Our target is the organic hydroperoxide resistance protein from Carnobacteriaceae: MKDRKPLFHAEIVNETGVNGQAFVKNGGLNVKLSSPLSDEDGTNPEELLGLSFSTCLNATIQSLLKARGKENESRVEVHVDYMREPSGIGFFFNVEAFAKIEGLSFEESKKIVEEAENRCPVSKLLAGSQTVSVTAVEQF

And here is our starting design, an 87-residue minibinder: GEKELQEAVEDLIMALKMNGNNLEKFVRHAKSRKDAIEMLKEWEELVEEVMAMIEKEGKDDPDFMKHYKEFKKALARIRAKIKELEQ

Structure prediction before any mutation:
């Protein structure tokens, strides 16, 4: 069995939790997190998760389209809700991804979105979660 | 088969689109020069394998050949970067 090396490597640092900053080592993204001492709004786990998932899923859709000789535009929206557990004790995220592909029949769009869900690395990490879904739409 | 070729081409397009087009960022984020070379060799093997599949099963398909040309350019960039790092 072949022992694969990674095709990309990134190291991210957070030393303060949801206040302060988080950054990518050796250059790249640096984000402010919601800090009570900051003059600016920060980001949070919900937004970061949504940004990651929407980027990966839409990139996957675009890659499938390109491989099949298509140039259709696509849009992904990811809605992340911070929820209380039904018992009232504890919290979780509910995550819904919605994808629209311009210029295809709805049936073809559904098929491509389903394929993208199975191929997207972020979606694979989330597989098995009962609080994550991906849905093809004609309108948002 | 042709299904396997299609999936391999789709996966390589995705991989290149996500991470394969900015070799300076790639090298900057690698743990070391040695690791960067090893990771680039993994890319080289991946691209070579998919190009070989197209050569075997996809030469008559204009879409596969369009992608083949793009992969060839990517392979050349990867090989040049390996050579640069091995100096």
């Amino acid at each position: 069995m072949k022992d694969r090396k990674p095709l990309f490597h990134a190291e991210i640092v957070n030393e303060t939790g949801v206040n302060g900053q988080a950054f990518v080592k050796n250059g790249g993204l640096n984000v402010k997190l919601s800090s009570p001492l900051s003059d600016e709004d920060g980001t949070n786990p919900e937004e970061l998760l949504g940004l990651s998932f929407s980027t990966c899923l839409n990139a996957t859709i675009q890659s499938l389209l390109k491989a099949r000789g298509k140039e259709n535009e696509s849009r992904v929206e990811v809605h992340v809700d911070y929820m209380r557990e039904p018992s009232g004790i504890g919290f979780f995220f509910n995550v819904e991804a919605f994808a629209k592909i311009e210029g295809l029949s709805f049936e073809e769009s559904k098929k491509i979105v389903e394929e993208a869900e199975n191929r997207c690395p972020v979606s694979k990490l989330l597989a098995g979660s009962q609080t994550v879904s991906v849905t093809a739409v004609e309108q948002f | 088969g042709e299904k396997e070729l299609q999936e391999a081409v789709e996966d390589l397009i995705m991989a290149l689109k996500m991470n394969g087009n900015n070799l300076e960022k790639f090298v900057r984020h690698a743990k070391s020069r040695k690791d960067a070379i090893e990771m680039l060799k993994e890319w080289e093997e991946l691209v070579e394998e998919v190009m070989a599949m197209i050569e075997k099963e996809g030469k008559d398909d204009p879409d596969f050949m369009k992608h083949y040309k793009e992969f060839k350019k990517a392979l050349a960039r990867i090989r040049a970067k390996i050579k640069e790092l091995e100096q």

The site has two parts. One is a helical surface, where target Thr60, Ser63, Leu64 and Ala67 lie among the positively charged Lys66, Arg68 and Arg119. Binder helices 1 and 4 rest there. The other is mostly loop, from target Lys2 to Glu11 and around Asn26, and mainly meets binder helices 2 and 3.

All the structures and binding effects here are computed, not measured, and may be mistaken. Each trial builds on the current lead and is compared with it, beginning with our starting design.

If H67I+E70Q is made, binding is predicted to be poorer. In helix 4, binder His67 lies against target Lys66 and Ala67 and hydrogen-bonds to their backbone, while binder Glu70 forms a salt bridge with that lysine. Isoleucine's side chain cannot hydrogen-bond and glutamine has no charge, so either replacement could matter. The variant has no reliable pose to tell us which.

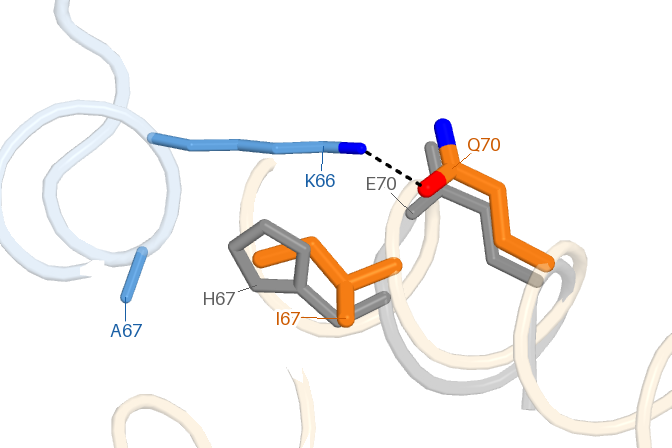
H67I+E70Q beside target Lys66 and Ala67, with old side chains gray, new ones orange and target residues blue. In every panel, a dashed line is a polar contact in that particular model; the text counts only contacts that most of the models share.

Under E7D+I13N, interaction is expected to be disfavoured. In helix 1, binder Glu7 makes a backbone hydrogen bond to target Arg119, and binder Ile13 nestles against target Ser63, Lys66 and Ala67. Polar asparagine may suit that spot poorly, though the variant's placement is uncertain and this trial cannot separate the replacements.

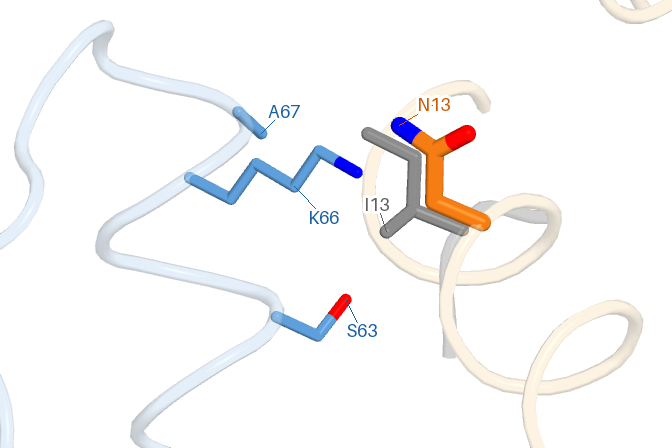
I13N beside target Ser63, Lys66 and Ala67.

The computed binding call for E10D+M39I is a large loss. Binder Glu10, in helix 1, stretches across target Leu64 and Ala67 and pairs with Arg68 and Arg119. Binder Met39, in helix 3, covers target Pro6 and Phe8. Both replacements shorten the reach, a plausible cause, although we have no dependable pose to check.

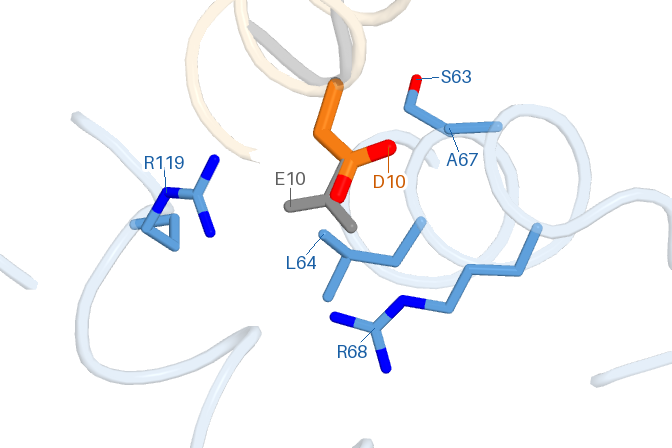
E10D, laid onto the earlier design's pose, with target Ser63, Leu64, Ala67, Arg68 and Arg119.

The K31N variant — no predicted gain, no loss. This binder loop position trades packing against target His9 for a hydrogen bond to Glu11, while binder His29 loses its bond to the backbone of target Gly27. Perhaps the changes cancel.

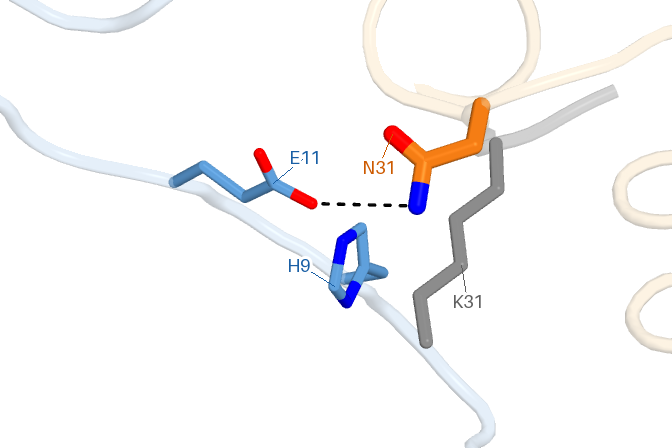
K31N beside target His9 and Glu11.

If E7D is made alone, binding is likely to be comparable. The backbone bond to target Arg119 survives, and a new salt bridge to it brings no evident benefit. That points to I13N as the likelier source of the earlier pair's loss.

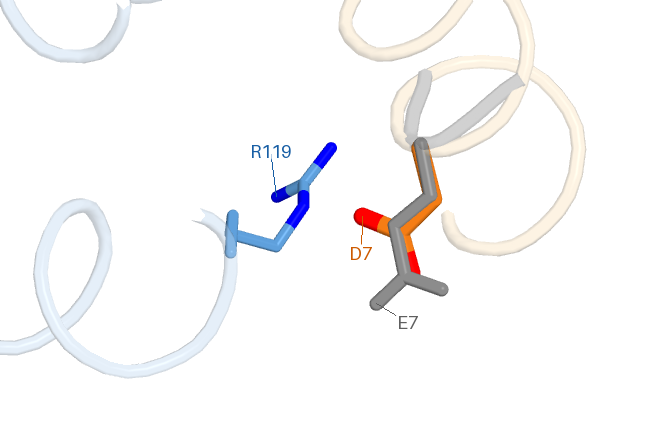
E7D beside target Arg119.

Under D63S, interaction is predicted to be unaffected. Binder Asp63, in helix 4, only grazes target Arg68 and Gly69, and serine just brushes Ala67. Neither small, polar side chain seems to contribute much.

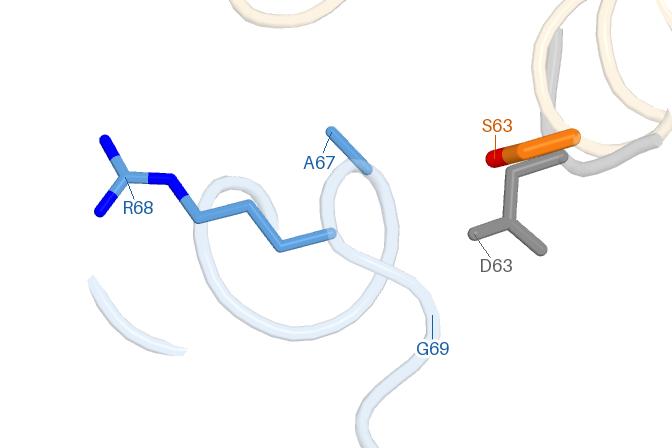
D63S with target Ala67, Arg68 and Gly69.

The computed call for E7G is no change. Even glycine keeps the bond to target Arg119, because the binder's backbone makes it. That may be why glutamate, aspartate and glycine all serve about equally here.

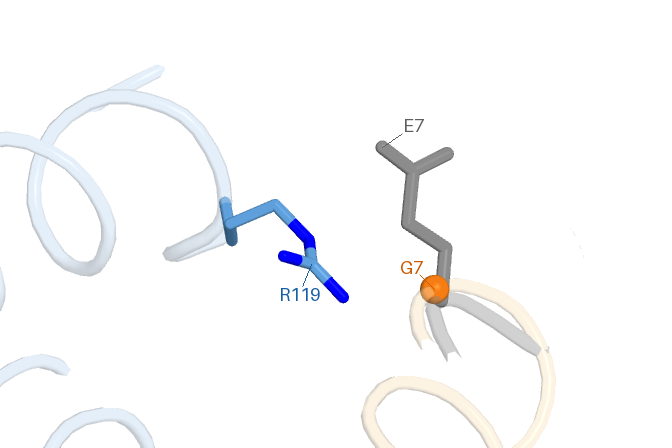
E7G beside target Arg119.

The Q6W variant — neither gain nor loss expected. Binder Gln6, in helix 1, skims target Ala67 and Arg68, and tryptophan, for all its bulk, scarcely reaches Ala67. Binder Ile13 and Glu70 also let go of target Lys66, hinting that those contacts are dispensable.

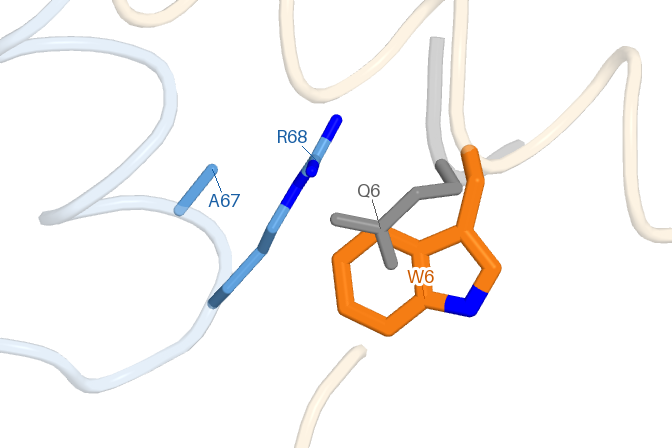
Q6W with target Ala67 and Arg68.

If E10I+W43Y is made, predicted binding is comparable. Binder Ile10 gives up the salt bridges but presses against target Leu64, Ala67 and Arg119. In helix 3, binder Tyr43 still covers target Leu7, without tryptophan's hydrogen bond to its backbone. Recall that aspartate kept the charge at position 10 and its variant fared badly. Packing may therefore matter more than charge there, though neither replacement is tested alone.

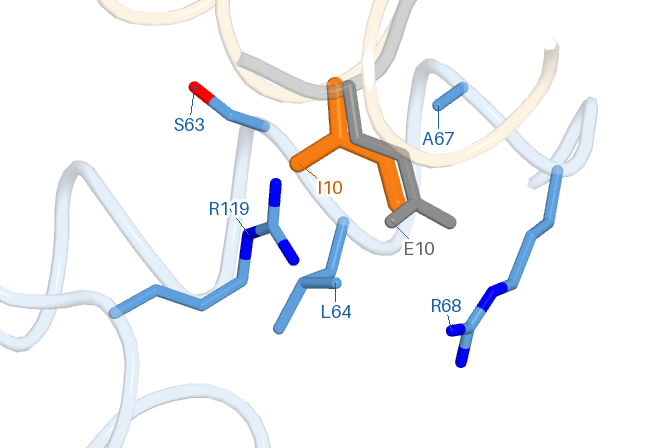
E10I with target Ser63, Leu64, Ala67, Arg68 and Arg119.

Under M39F+H67S, interaction is expected to be disfavoured. A rigid ring may fit against target Pro6 and Phe8 less easily than flexible methionine, and serine may be too short to take over histidine's hold on target Lys66 and Ala67. Without a trustworthy pose, both remain guesses.

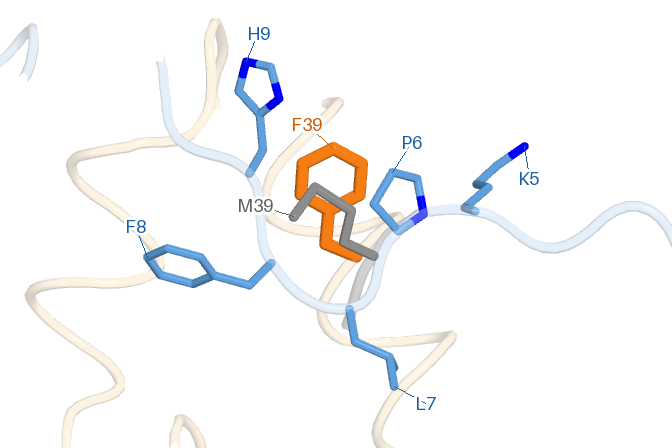
M39F with target Lys5, Pro6, Leu7, Phe8 and His9.

The predicted call for E45S is no change. Binder Glu45, in helix 3, forms salt bridges with target Lys2 and Arg4, whereas serine makes no lasting contact. Charge pairs near a chain end may be too mobile to add much. Our starting design is still the current lead.

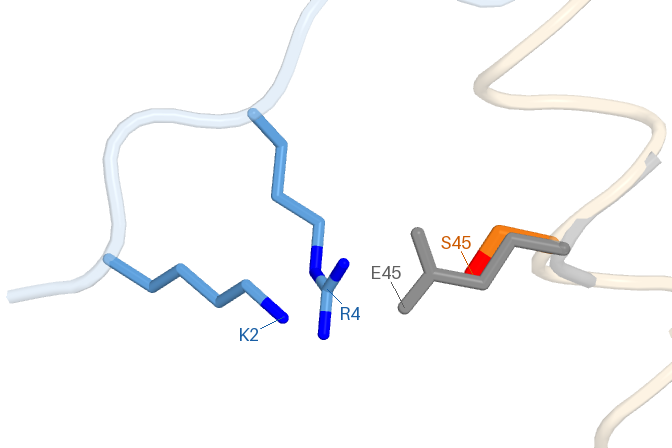
E45S beside target Lys2 and Arg4.

The M14I+H29N variant — a keeper, predicted to bind far better. In helix 1, binder Ile14 retains methionine's contacts with target Thr60 and Ser63 but leaves Pro121. In helix 2, binder His29 had leaned on target Phe8 and bonded to the Gly27 backbone, while asparagine only brushes those loops.

Those changes hardly explain the gain, so look at the neighbours. Binder Lys17 now meets target Ala59, binder Met18 meets target Cys56, and binder Arg28 adds a backbone hydrogen bond to target Asn26, although binder Ile13 slips off target Lys66. The binder may be settling into a better fit, but we cannot credit either replacement alone. We carry both forward.

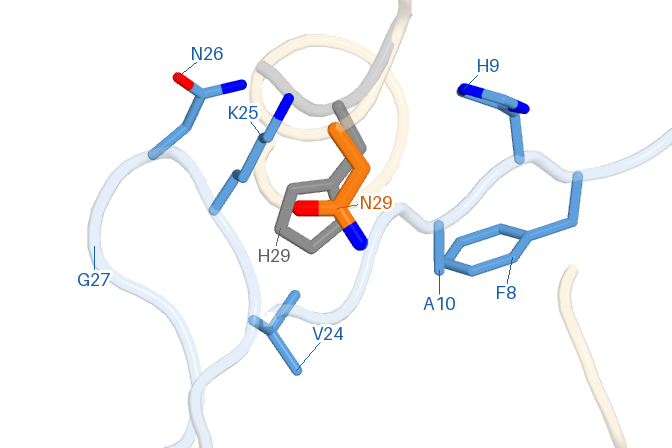
H29N with target Phe8 to Ala10 and Val24 to Gly27.

If E10D+A30Y is made, binding is likely to be far poorer. Binder Ala30 sits in a loop, just within reach of target His9 and Asn26, where tyrosine might crowd. No convincing pose emerges. Still, E10D again accompanies a large loss, which suggests that aspartate cannot cover target Leu64 and Ala67 as glutamate does.

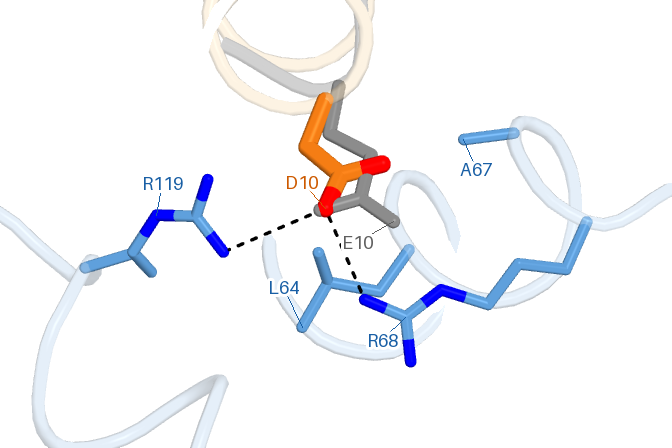
E10D with target Leu64, Ala67, Arg68 and Arg119.

Under K25L, modelled interaction is unaffected. From helix 2, either lysine's hydrocarbon stem or leucine can lie against target Phe8. Binder Met18 picks up target Ala59, to no clear advantage, and the current lead keeps its lysine.

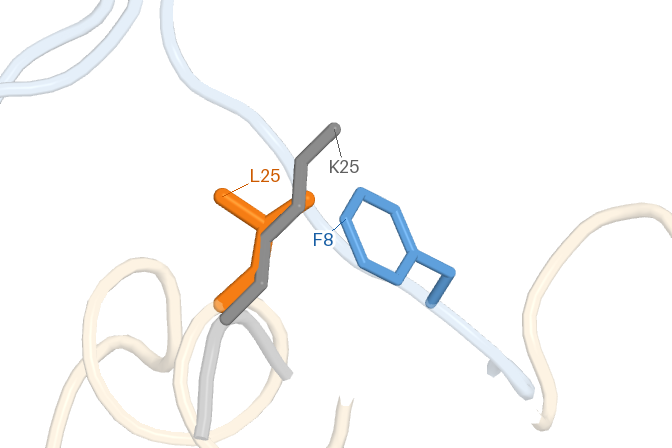
K25L beside target Phe8.

The computed call for K17D+K31R is a gain. In helix 1, binder Lys17 had rested on target Ala59. Aspartate instead hydrogen-bonds to target Ser63 and forms a salt bridge with Lys66, complementing this positive surface. Binder Arg31 keeps the packing against target His9 and adds a hydrogen bond to it. Meanwhile, binder Ile14 reaches target Leu64, and binder Glu70 loses target Lys66. Either replacement could be responsible, and both join the current lead.

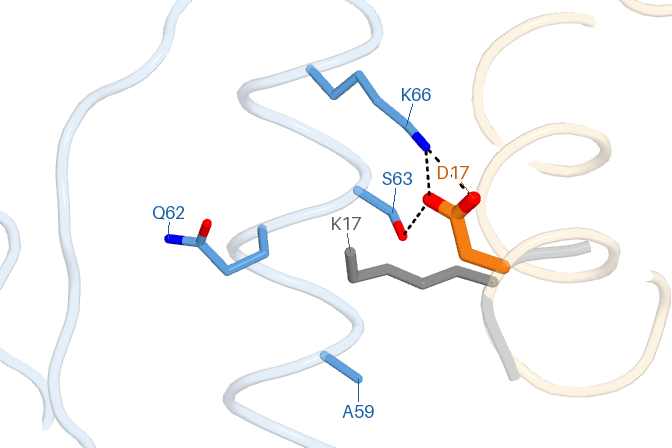
K17D with target Ala59, Gln62, Ser63 and Lys66.

The I14T+N19D variant — one to drop, predicted to bind far worse. Binder Thr14 hydrogen-bonds to target Ser63 but loses isoleucine's packing against Thr60 and Leu64. Further along helix 1, binder Asp19 still meets target Phe8, now placing a charge by a nonpolar ring. Binder Met18 also leaves target Pro121. New packing by binder Glu7 on target Arg119 and binder Leu46 on target Leu7 apparently cannot compensate. Added polarity at either position may be the cause.

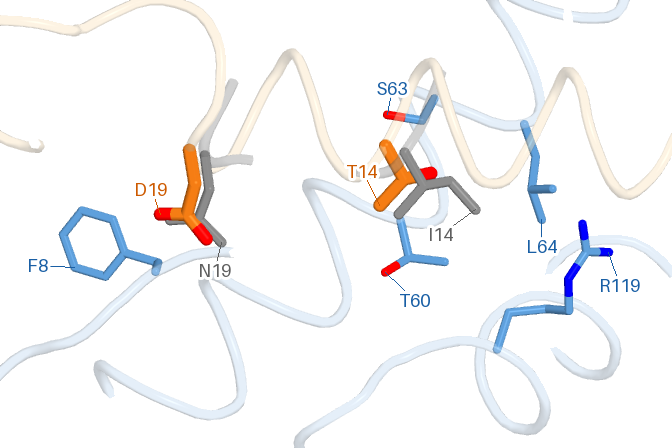
I14T+N19D with target Phe8, Thr60, Ser63, Leu64 and Arg119.

If D63L is made, binding is predicted to be better. In the current lead, Asp63 has no persistent target contact, whereas leucine settles against target Arg68 and Gly69. Serine made no difference here earlier, so the benefit probably comes from added nonpolar surface rather than lost charge. We keep this replacement.

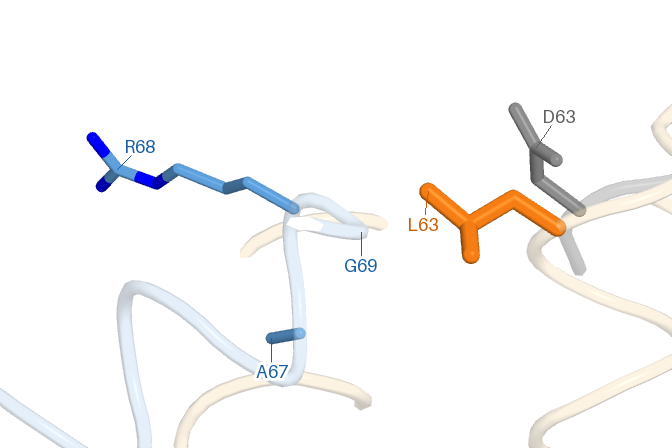
D63L with target Ala67, Arg68 and Gly69.

The best design overall, predicted to bind far better than the start, carries M14I+K17D+H29N+K31R+D63L: GEKELQEAVEDLIIALDMNGNNLEKFVRNARSRKDAIEMLKEWEELVEEVMAMIEKEGKDDPLFMKHYKEFKKALARIRAKIKELEQ

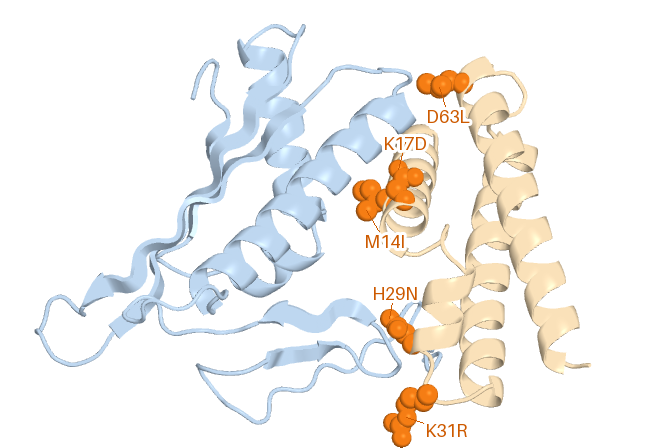
The whole final complex, with the target pale blue, the binder pale orange and side chains that differ from the start as orange spheres.

So what does this target want? On its helical surface, the predictions favour nonpolar packing: isoleucines at binder positions 13 and 14 over target Thr60, Ser63, Leu64 and Ala67, and binder Leu63 against target Arg68 and Gly69. Binder position 10 seems to need enough hydrocarbon to cover target Leu64 and Ala67, as glutamate or isoleucine provides, and binder Asp17 suits target Ser63 and Lys66.

Along the target's loops, the favoured design covers Pro6 through His9 with binder Phe26, Met39 and an aromatic residue at 43, alongside neutral Asn19 and Asn29 and the long Arg31. Binder positions 6, 7, 25 and 45 look tolerant.

The predictions argue against aspartate at binder position 10, polar side chains at 13 or 14, a negative charge at 19, bulk at 30, and disturbing binder Met39 or His67. Each of those warnings rests on paired replacements, as does every predicted gain except the one from leucine at 63.